# Nanobody design against a plasmid maintenance system killer protein

This site on the plasmid maintenance system killer protein of Terriglobus roseus poses a mixed chemical problem. A nonpolar helical face lies beside acidic side chains and loops with exposed backbone, so a binder has to cover greasy surface while accommodating charges and hydrogen-bonding groups. All structures and outcomes here are computed, and none has been confirmed by experiment.

Target: MTWARLAINCAAAEQVNLSLTRVALHATVEGVIGSFRHAGLEKFFKSGSKAGIQPAHASRLELQLGVLNAAEGPEDMAVPGWKLHALQGKLRGHYAVSVNGNWRMVFAFDGTDAILVDYSDYH

Starting nanobody: QVQLQESGGGLVQAGGSLRLSCVASGRISSSSLMVWFRQAPGKERKFVAAIDRGRTSYAESVKGRFTISRDNAKNTVHLQMNSLKPEDTAVYYCHSRDSDSKQHYWGKGTQVTVSS

Structure prediction before any mutation:
């Protein structure tokens, strides 16, 4: 009994939501990270392959890349615990967030698009 | 103080659908980033989806099944979850960073349970 009633309710909700999803997709744009400096990180972002990253960092990198992909500026990466900061010297105009220990995800913005995304060990 | 409140969770069979809502109790800038995370018992928090204005991002495991949307007039973000799987079982949390105040807000979460 309850299974059939649940299935009917889900089907009705799915049809309505599919229509709204199609309208919303016309009004929204999937985020695009414009470029990567780190090929292993790019492969992880695009395919989920952990071959070019430390596997222990995968959950954290997925979180940070997921937010970065929607971000329209570096302040969107100011999540508590990520230690967002601007870089100096050779990397002026870049920002970093902490991945784990000495590891950082590094990025810049070209307008609202994240670019030059890198993943490196700081000592 | 702004608070986020999630709703729409529940028990659903695999293949079913749920629609989550995240409502802010105060004013949040229309340009604020809104994020859904999920956490299963004993597991790390995982990214689900984010929306910043109209730009969206999805975890690979939910692409094509979940859709995030935002209604700025109602201070509400929705997560439409279709084709649900048992591995989607978790507490779902919404998070916002208000671009004007630079404050971070979290909800208390809503449970989603997908039975096989």

Numbering is sequential along each chain, without an antibody scheme. Swaps are always in the binder, and the residues they contact belong to the target. Each candidate is built on and compared with the working design, the best one so far.

## Arg55Tyr + Arg97Leu + His104Tyr

In the binder's CDR2, Arg55 forms a salt bridge with target Asp113 and hydrogen bonds with Ala71 and Thr112. In CDR3, Arg97 and His104 bond to the backbones of Glu75 and Ala78, respectively. Replacing all three is predicted to be strongly deleterious. No reliable pose emerges; losing these polar anchors is a plausible cause.

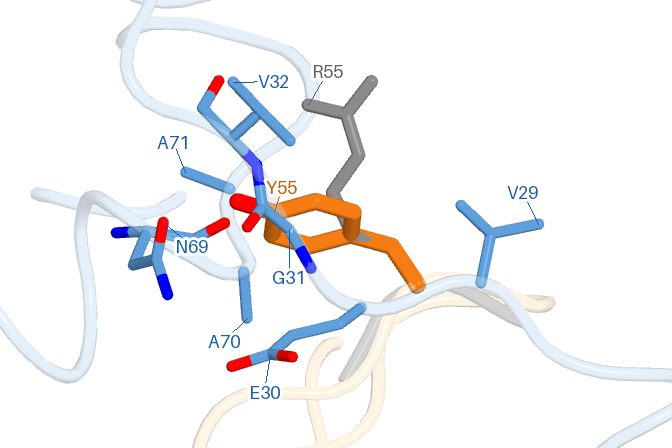
Arg55Tyr overlaid on the earlier pose, with the old side chain gray, the new one orange, and target residues including Gly31, Ala70 and Ala71 blue. Each close-up shows one of several predicted models, with close polar atoms joined by dashes; the text follows the consensus of the predictions, so the two can differ.

## Arg53Tyr

Arg53, in CDR2, only grazes target Glu72. Tyrosine here gives a large predicted loss. The binder cannot be placed with confidence, and so slight an original contact does not explain why.

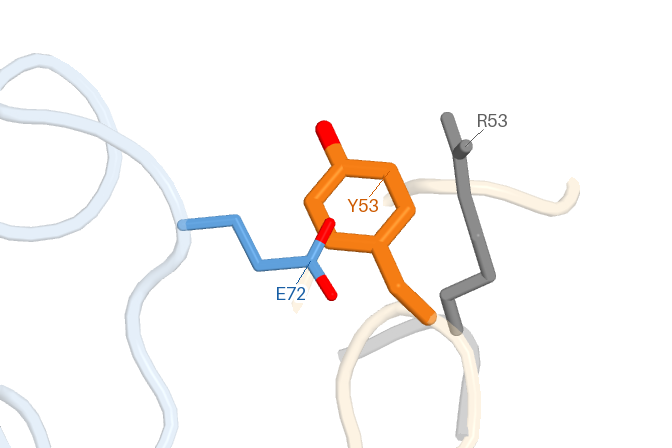
Arg53Tyr overlaid near target Glu72.

## Leu33Asn + Arg53Lys + Ala59Asn

Leu33 in CDR1 rests against target Asp76, while Arg53 and Ala59 in CDR2 brush Glu72 and Glu62. These swaps are expected to hurt badly. The pose becomes uncertain, perhaps through lost leucine packing, though no single swap can be blamed.

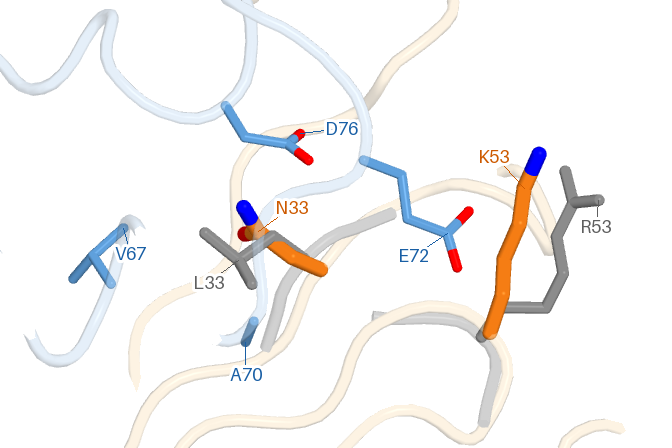
Leu33Asn and Arg53Lys overlaid near target Val67, Ala70, Glu72 and Asp76.

## Asp52Ser

Asp52 in CDR2 bonds to the backbone of target Glu72, with its negative charge close to Glu72 and Asp76. With serine, predicted affinity increases sharply, and this becomes the working design.

Ser52 hydrogen-bonds to Glu72 and the Ala70 backbone. Nearby, binder Leu33 gains contact with Ala70, and binder Ile51 with Thr28. The small, neutral hydroxyl probably relieves charge repulsion while still serving as a polar partner.

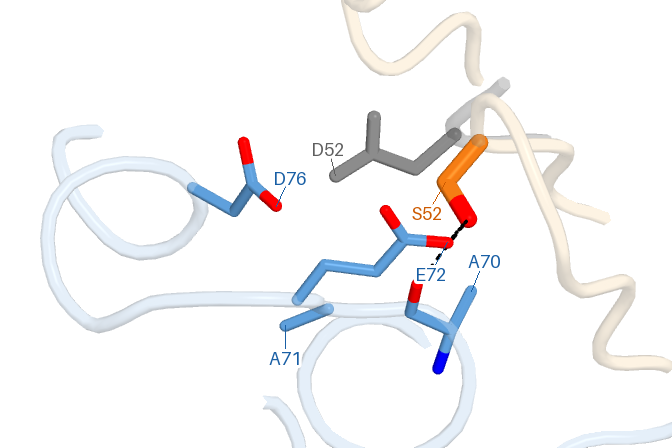
Asp52Ser with target Ala70, Ala71, Glu72 and Asp76.

## Gly54Phe

Gly54 in CDR2 uses its backbone to bond with target Val29 and Glu72. Phenylalanine is predicted to be roughly neutral and is not kept. Both bonds persist and the ring leans on Glu72, while binder Arg97 loses contact with Ala78. There appears to be room here, but little reward for bulk alone.

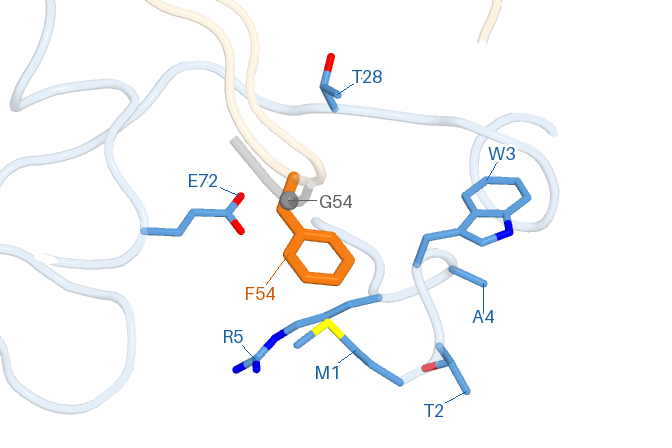
Gly54Phe with target Trp3, Arg5, Thr28 and Glu72.

## Ser57Phe

Ser57 in CDR2 sits against target Asn69 and Ala70, hydrogen-bonding to Asn69 and the Gly66 backbone. Phenylalanine is predicted to destabilize the complex severely. No dependable pose remains, possibly because the ring cannot replace the hydroxyl's bonds or fit so close to the helix.

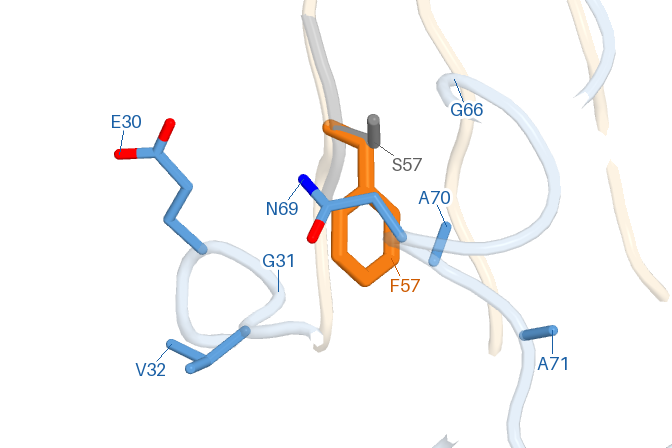
Ser57Phe overlaid near target Gly66, Asn69 and Ala70.

## Arg55Lys + His104Tyr

Arg55 lies among target Gly31, Ala70 and Thr112 and pairs with Asp113, while His104 touches Pro80 and bonds to the Ala78 backbone. The pair yields a predicted gain, and both swaps are carried forward.

Lys55 keeps the salt bridge and the bonds to target backbone, gives up the bond to the Thr112 side chain, and adds contact with Glu72. Tyr104 loses the Ala78 bond but covers Val79 as well as Pro80. Broader nonpolar contact with the charge preserved may explain the gain, although neither swap is isolated.

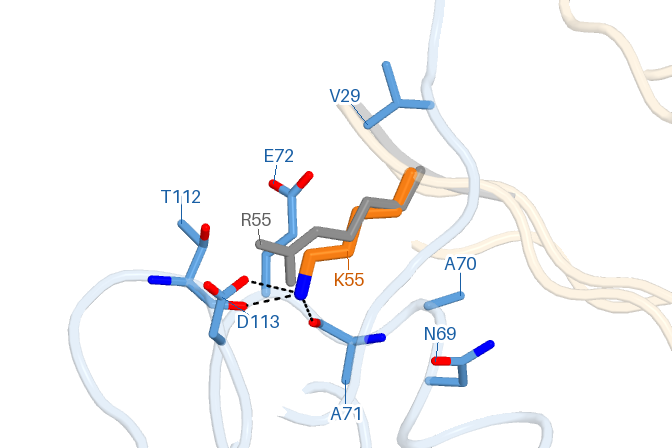
Arg55Lys with target Ala71, Glu72, Thr112 and Asp113.

## Thr56Gly + Ser57Tyr + Arg97Ile

Thr56 in CDR2 pairs backbone to backbone with target Val29 and Gly31, Ser57 bonds to the helix, and Arg97 forms a salt bridge with Glu75. Predicted affinity decreases steeply with these swaps. The binding mode is unresolved; a looser loop, the missing serine and the lost charge could each contribute.

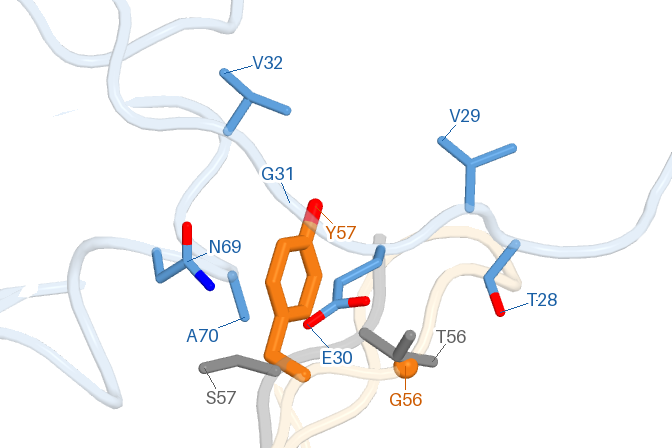
Ser57Tyr and Thr56Gly overlaid near target Val29, Gly31, Asn69 and Ala70.

## Val35Tyr + Arg53Tyr + Gly54Arg

Val35 in CDR1 touches target Val67, Arg53 skims Thr28 and Glu72, and Gly54 offers only backbone bonds. The combination is predicted to be beneficial and joins the working design.

Tyr35 spans Leu63 and Val67. Tyr53 lies against His26, with its backbone bonding to His26 and Glu72, and Arg54 adds a salt bridge to Glu72. Binder Leu33 also gains Val67 and Ala71 as neighbours. Better helix coverage and charge pairing may both contribute. Arg53Tyr alone is a large predicted loss in the starting design, so its effect seems to depend on its surroundings.

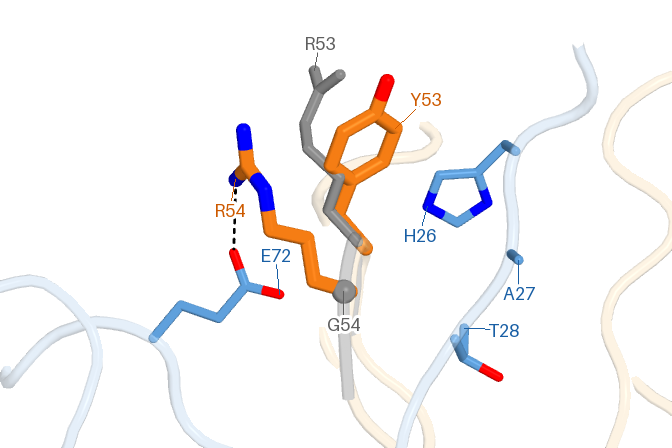
Gly54Arg and Arg53Tyr with target His26, Ala27, Thr28 and Glu72.

## Ser57Tyr + Arg97Ile

Ser57 bonds to target Gly66 and Asn69, and Arg97 pairs with Glu75. Swapping both is expected to hurt greatly. No trustworthy pose results even with binder Thr56 retained, suggesting that at least one of these two side chains matters.

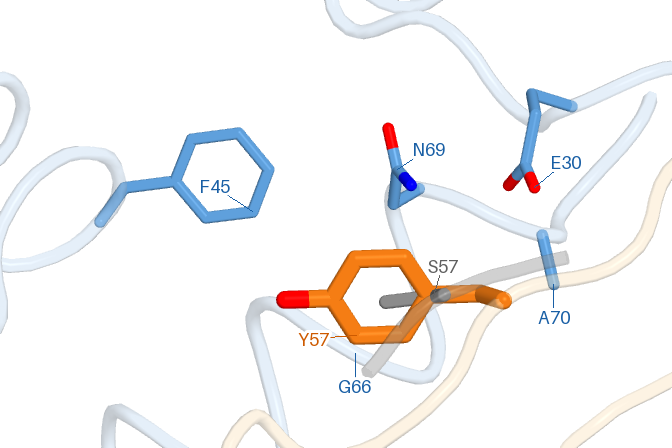
Ser57Tyr with target Glu30, Gly66, Asn69 and Ala70.

## Ser57Pro

This candidate changes only Ser57, the partner of target Gly66 and Asn69. The result is a large predicted loss. Pro57 still touches Asn69 and Ala70 but makes neither hydrogen bond. The pose shifts, separating binder Leu33 from Val67 and Ala71, and binder Phe47 from Leu63. Compactness without a hydroxyl appears insufficient, though proline's rigidity may also matter.

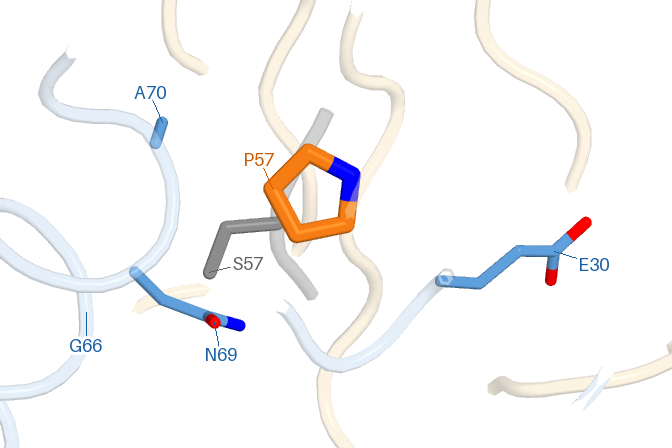
Ser57Pro with target Glu30, Gly66, Asn69 and Ala70.

## Ile51Asn + Arg54Leu + Tyr104Met

Ile51 in CDR2 contacts target Thr28, Arg54 pairs with Glu72, and Tyr104 covers Val79 and Pro80. Together the swaps are predicted to be highly deleterious. The binder's placement is uncertain, plausibly because a salt bridge disappears while two packing sites change.

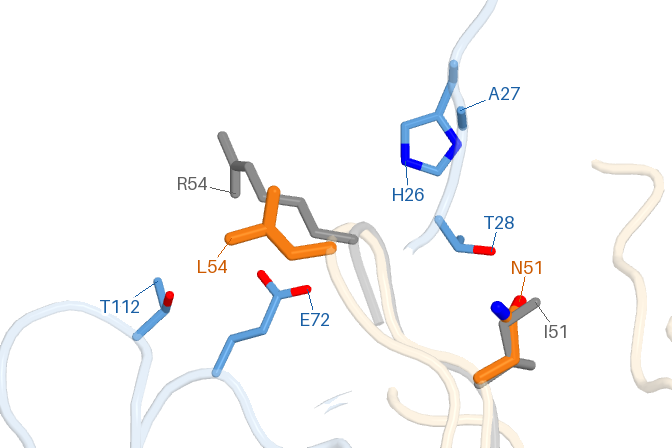
Arg54Leu and Ile51Asn overlaid near target His26, Thr28 and Glu72.

## Ser57Pro + Tyr104His

Ser57 bonds to the target helix, and Tyr104 lies over Val79 and Pro80. Predicted affinity falls sharply when both are replaced, and no credible pose is found. Proline's effect on its own could account for this, leaving the histidine's share unknown.

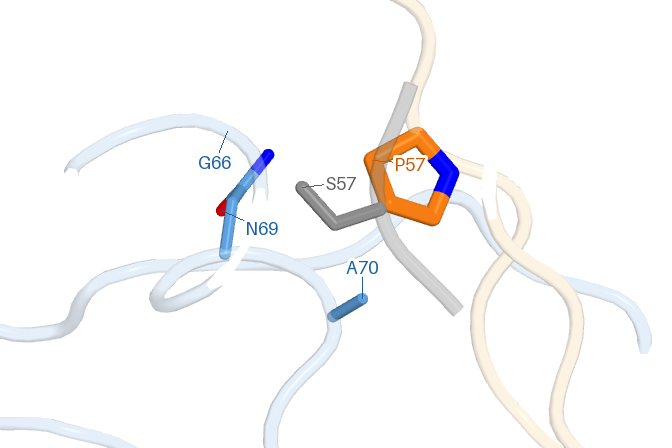
Ser57Pro with target Gly66, Asn69 and Ala70.

## Thr56Val

Thr56 holds target Val29 and Gly31 through its backbone. Valine is expected to make little difference, so threonine stays. The similarly shaped Val56 keeps both bonds and touches Thr28, which suggests that this hydroxyl is dispensable.

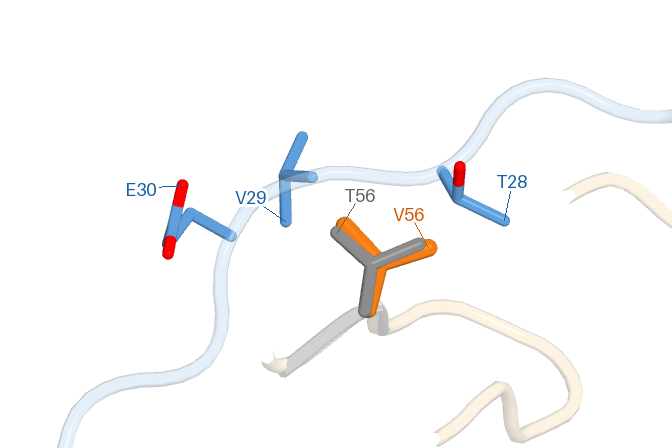
Thr56Val with target Thr28, Val29 and Glu30.

## Tyr35Val + Ser52Asp + Tyr104Phe

Tyr35 covers target Leu63 and Val67, Ser52 bonds to Ala70 and Glu72, and Tyr104 meets Val79 and Pro80. This candidate is predicted to destabilize the complex greatly.

Val35 no longer reaches Leu63, Asp52 returns a negative charge beside Glu72 and Asp76, and binder Leu33 loses much of its packing. Phe104 keeps the tyrosine's contacts and adds Ala78, so repulsion and reduced helix coverage are the likelier causes.

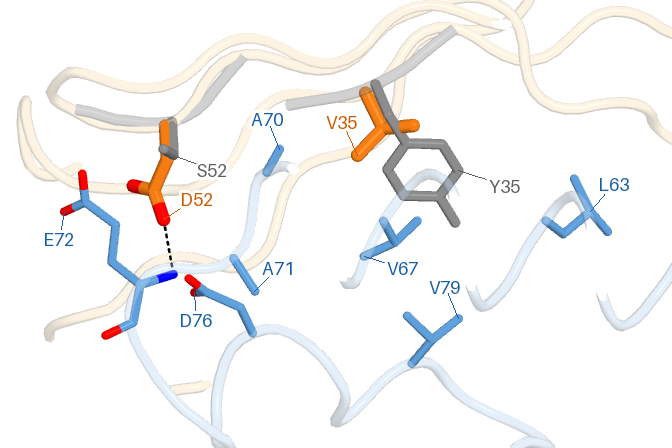
Ser52Asp and Tyr35Val with target Leu63, Val67, Glu72 and Asp76.

## Lys55Arg + Ser57Tyr

Lys55 pairs with target Asp113, while Ser57 bonds to Gly66 and Asn69. A large loss is predicted for these swaps, with no well-defined pose. Arginine at 55 makes the same salt bridge in earlier designs, so suspicion falls mainly on replacing the serine.

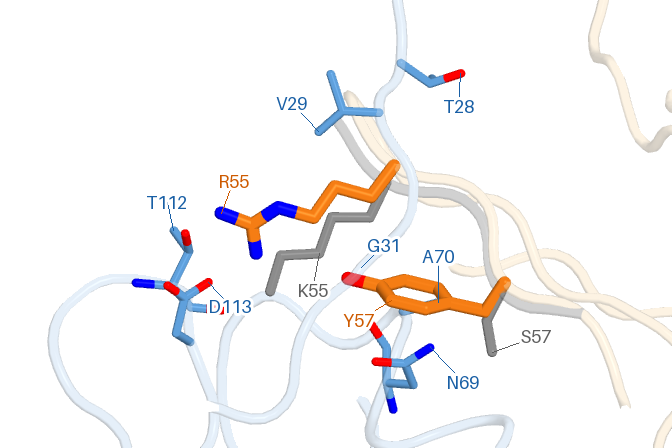
Lys55Arg and Ser57Tyr overlaid near target Asn69, Ala70, Thr112 and Asp113.

## Leu33Ile + Ser52Arg + Tyr104His

Leu33 nestles among target Val67, Ala70, Ala71 and Asp76, Ser52 bonds to Ala70 and Glu72, and Tyr104 covers Val79 and Pro80. The three swaps are expected to hurt severely, and the pose is left in doubt. Arginine may be too large at 52 despite its complementary charge, but the effects cannot be separated.

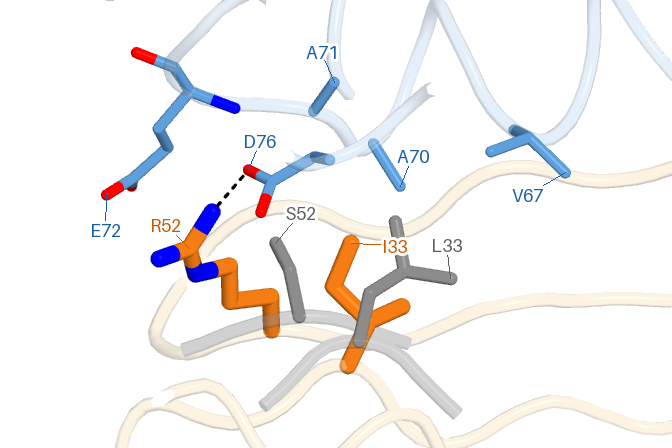
Ser52Arg and Leu33Ile overlaid near target Val67, Ala70, Glu72 and Asp76.

## The resulting design

The best design carries Val35Tyr + Asp52Ser + Arg53Tyr + Gly54Arg + Arg55Lys + His104Tyr. It shows a large predicted gain over the start, and its interface is modelled with confidence.

Final sequence: QVQLQESGGGLVQAGGSLRLSCVASGRISSSSLMYWFRQAPGKERKFVAAISYRKTSYAESVKGRFTISRDNAKNTVHLQMNSLKPEDTAVYYCHSRDSDSKQYYWGKGTQVTVSS

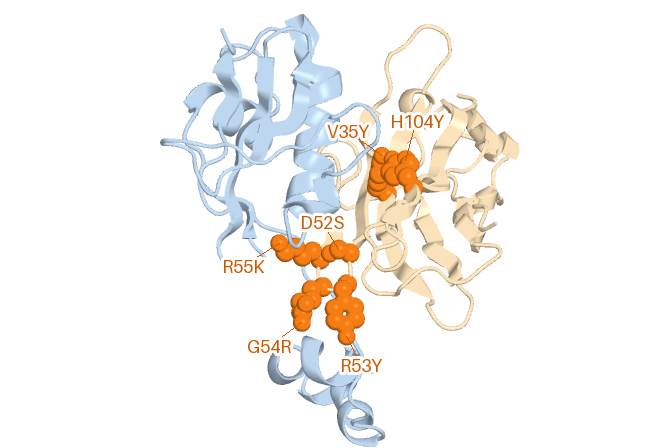
The whole final complex, with the target pale blue, the binder pale orange, and side chains that differ from the start as orange spheres.

## What the target wants from a binder

The predictions favor an interface centred on the binder's CDR2, with small hydroxyl side chains at 52 and 57. Ser52 gives the only gain traced to a single swap, and every candidate that replaces Ser57 is a large predicted loss. Positions 54 and 56 hold the target loop around Val29 through their backbones and tolerate some side-chain variation.

Around this core, the favored design sets binder Arg54, Lys55, Lys63 and Arg97 against target Glu72, Asp113, Glu30 and Glu75, respectively. Nonpolar or aromatic binder residues cover the rest: Leu33, Tyr35 and Phe47 on the helix, Tyr53 on target His26, and Tyr104 on target Val79 and Pro80. Support for these comes from combined swaps or modelled contacts alone.

The predictions argue against an acid at 52, a bulky ring or proline at 57, and combinations that trade salt bridges for nonpolar side chains.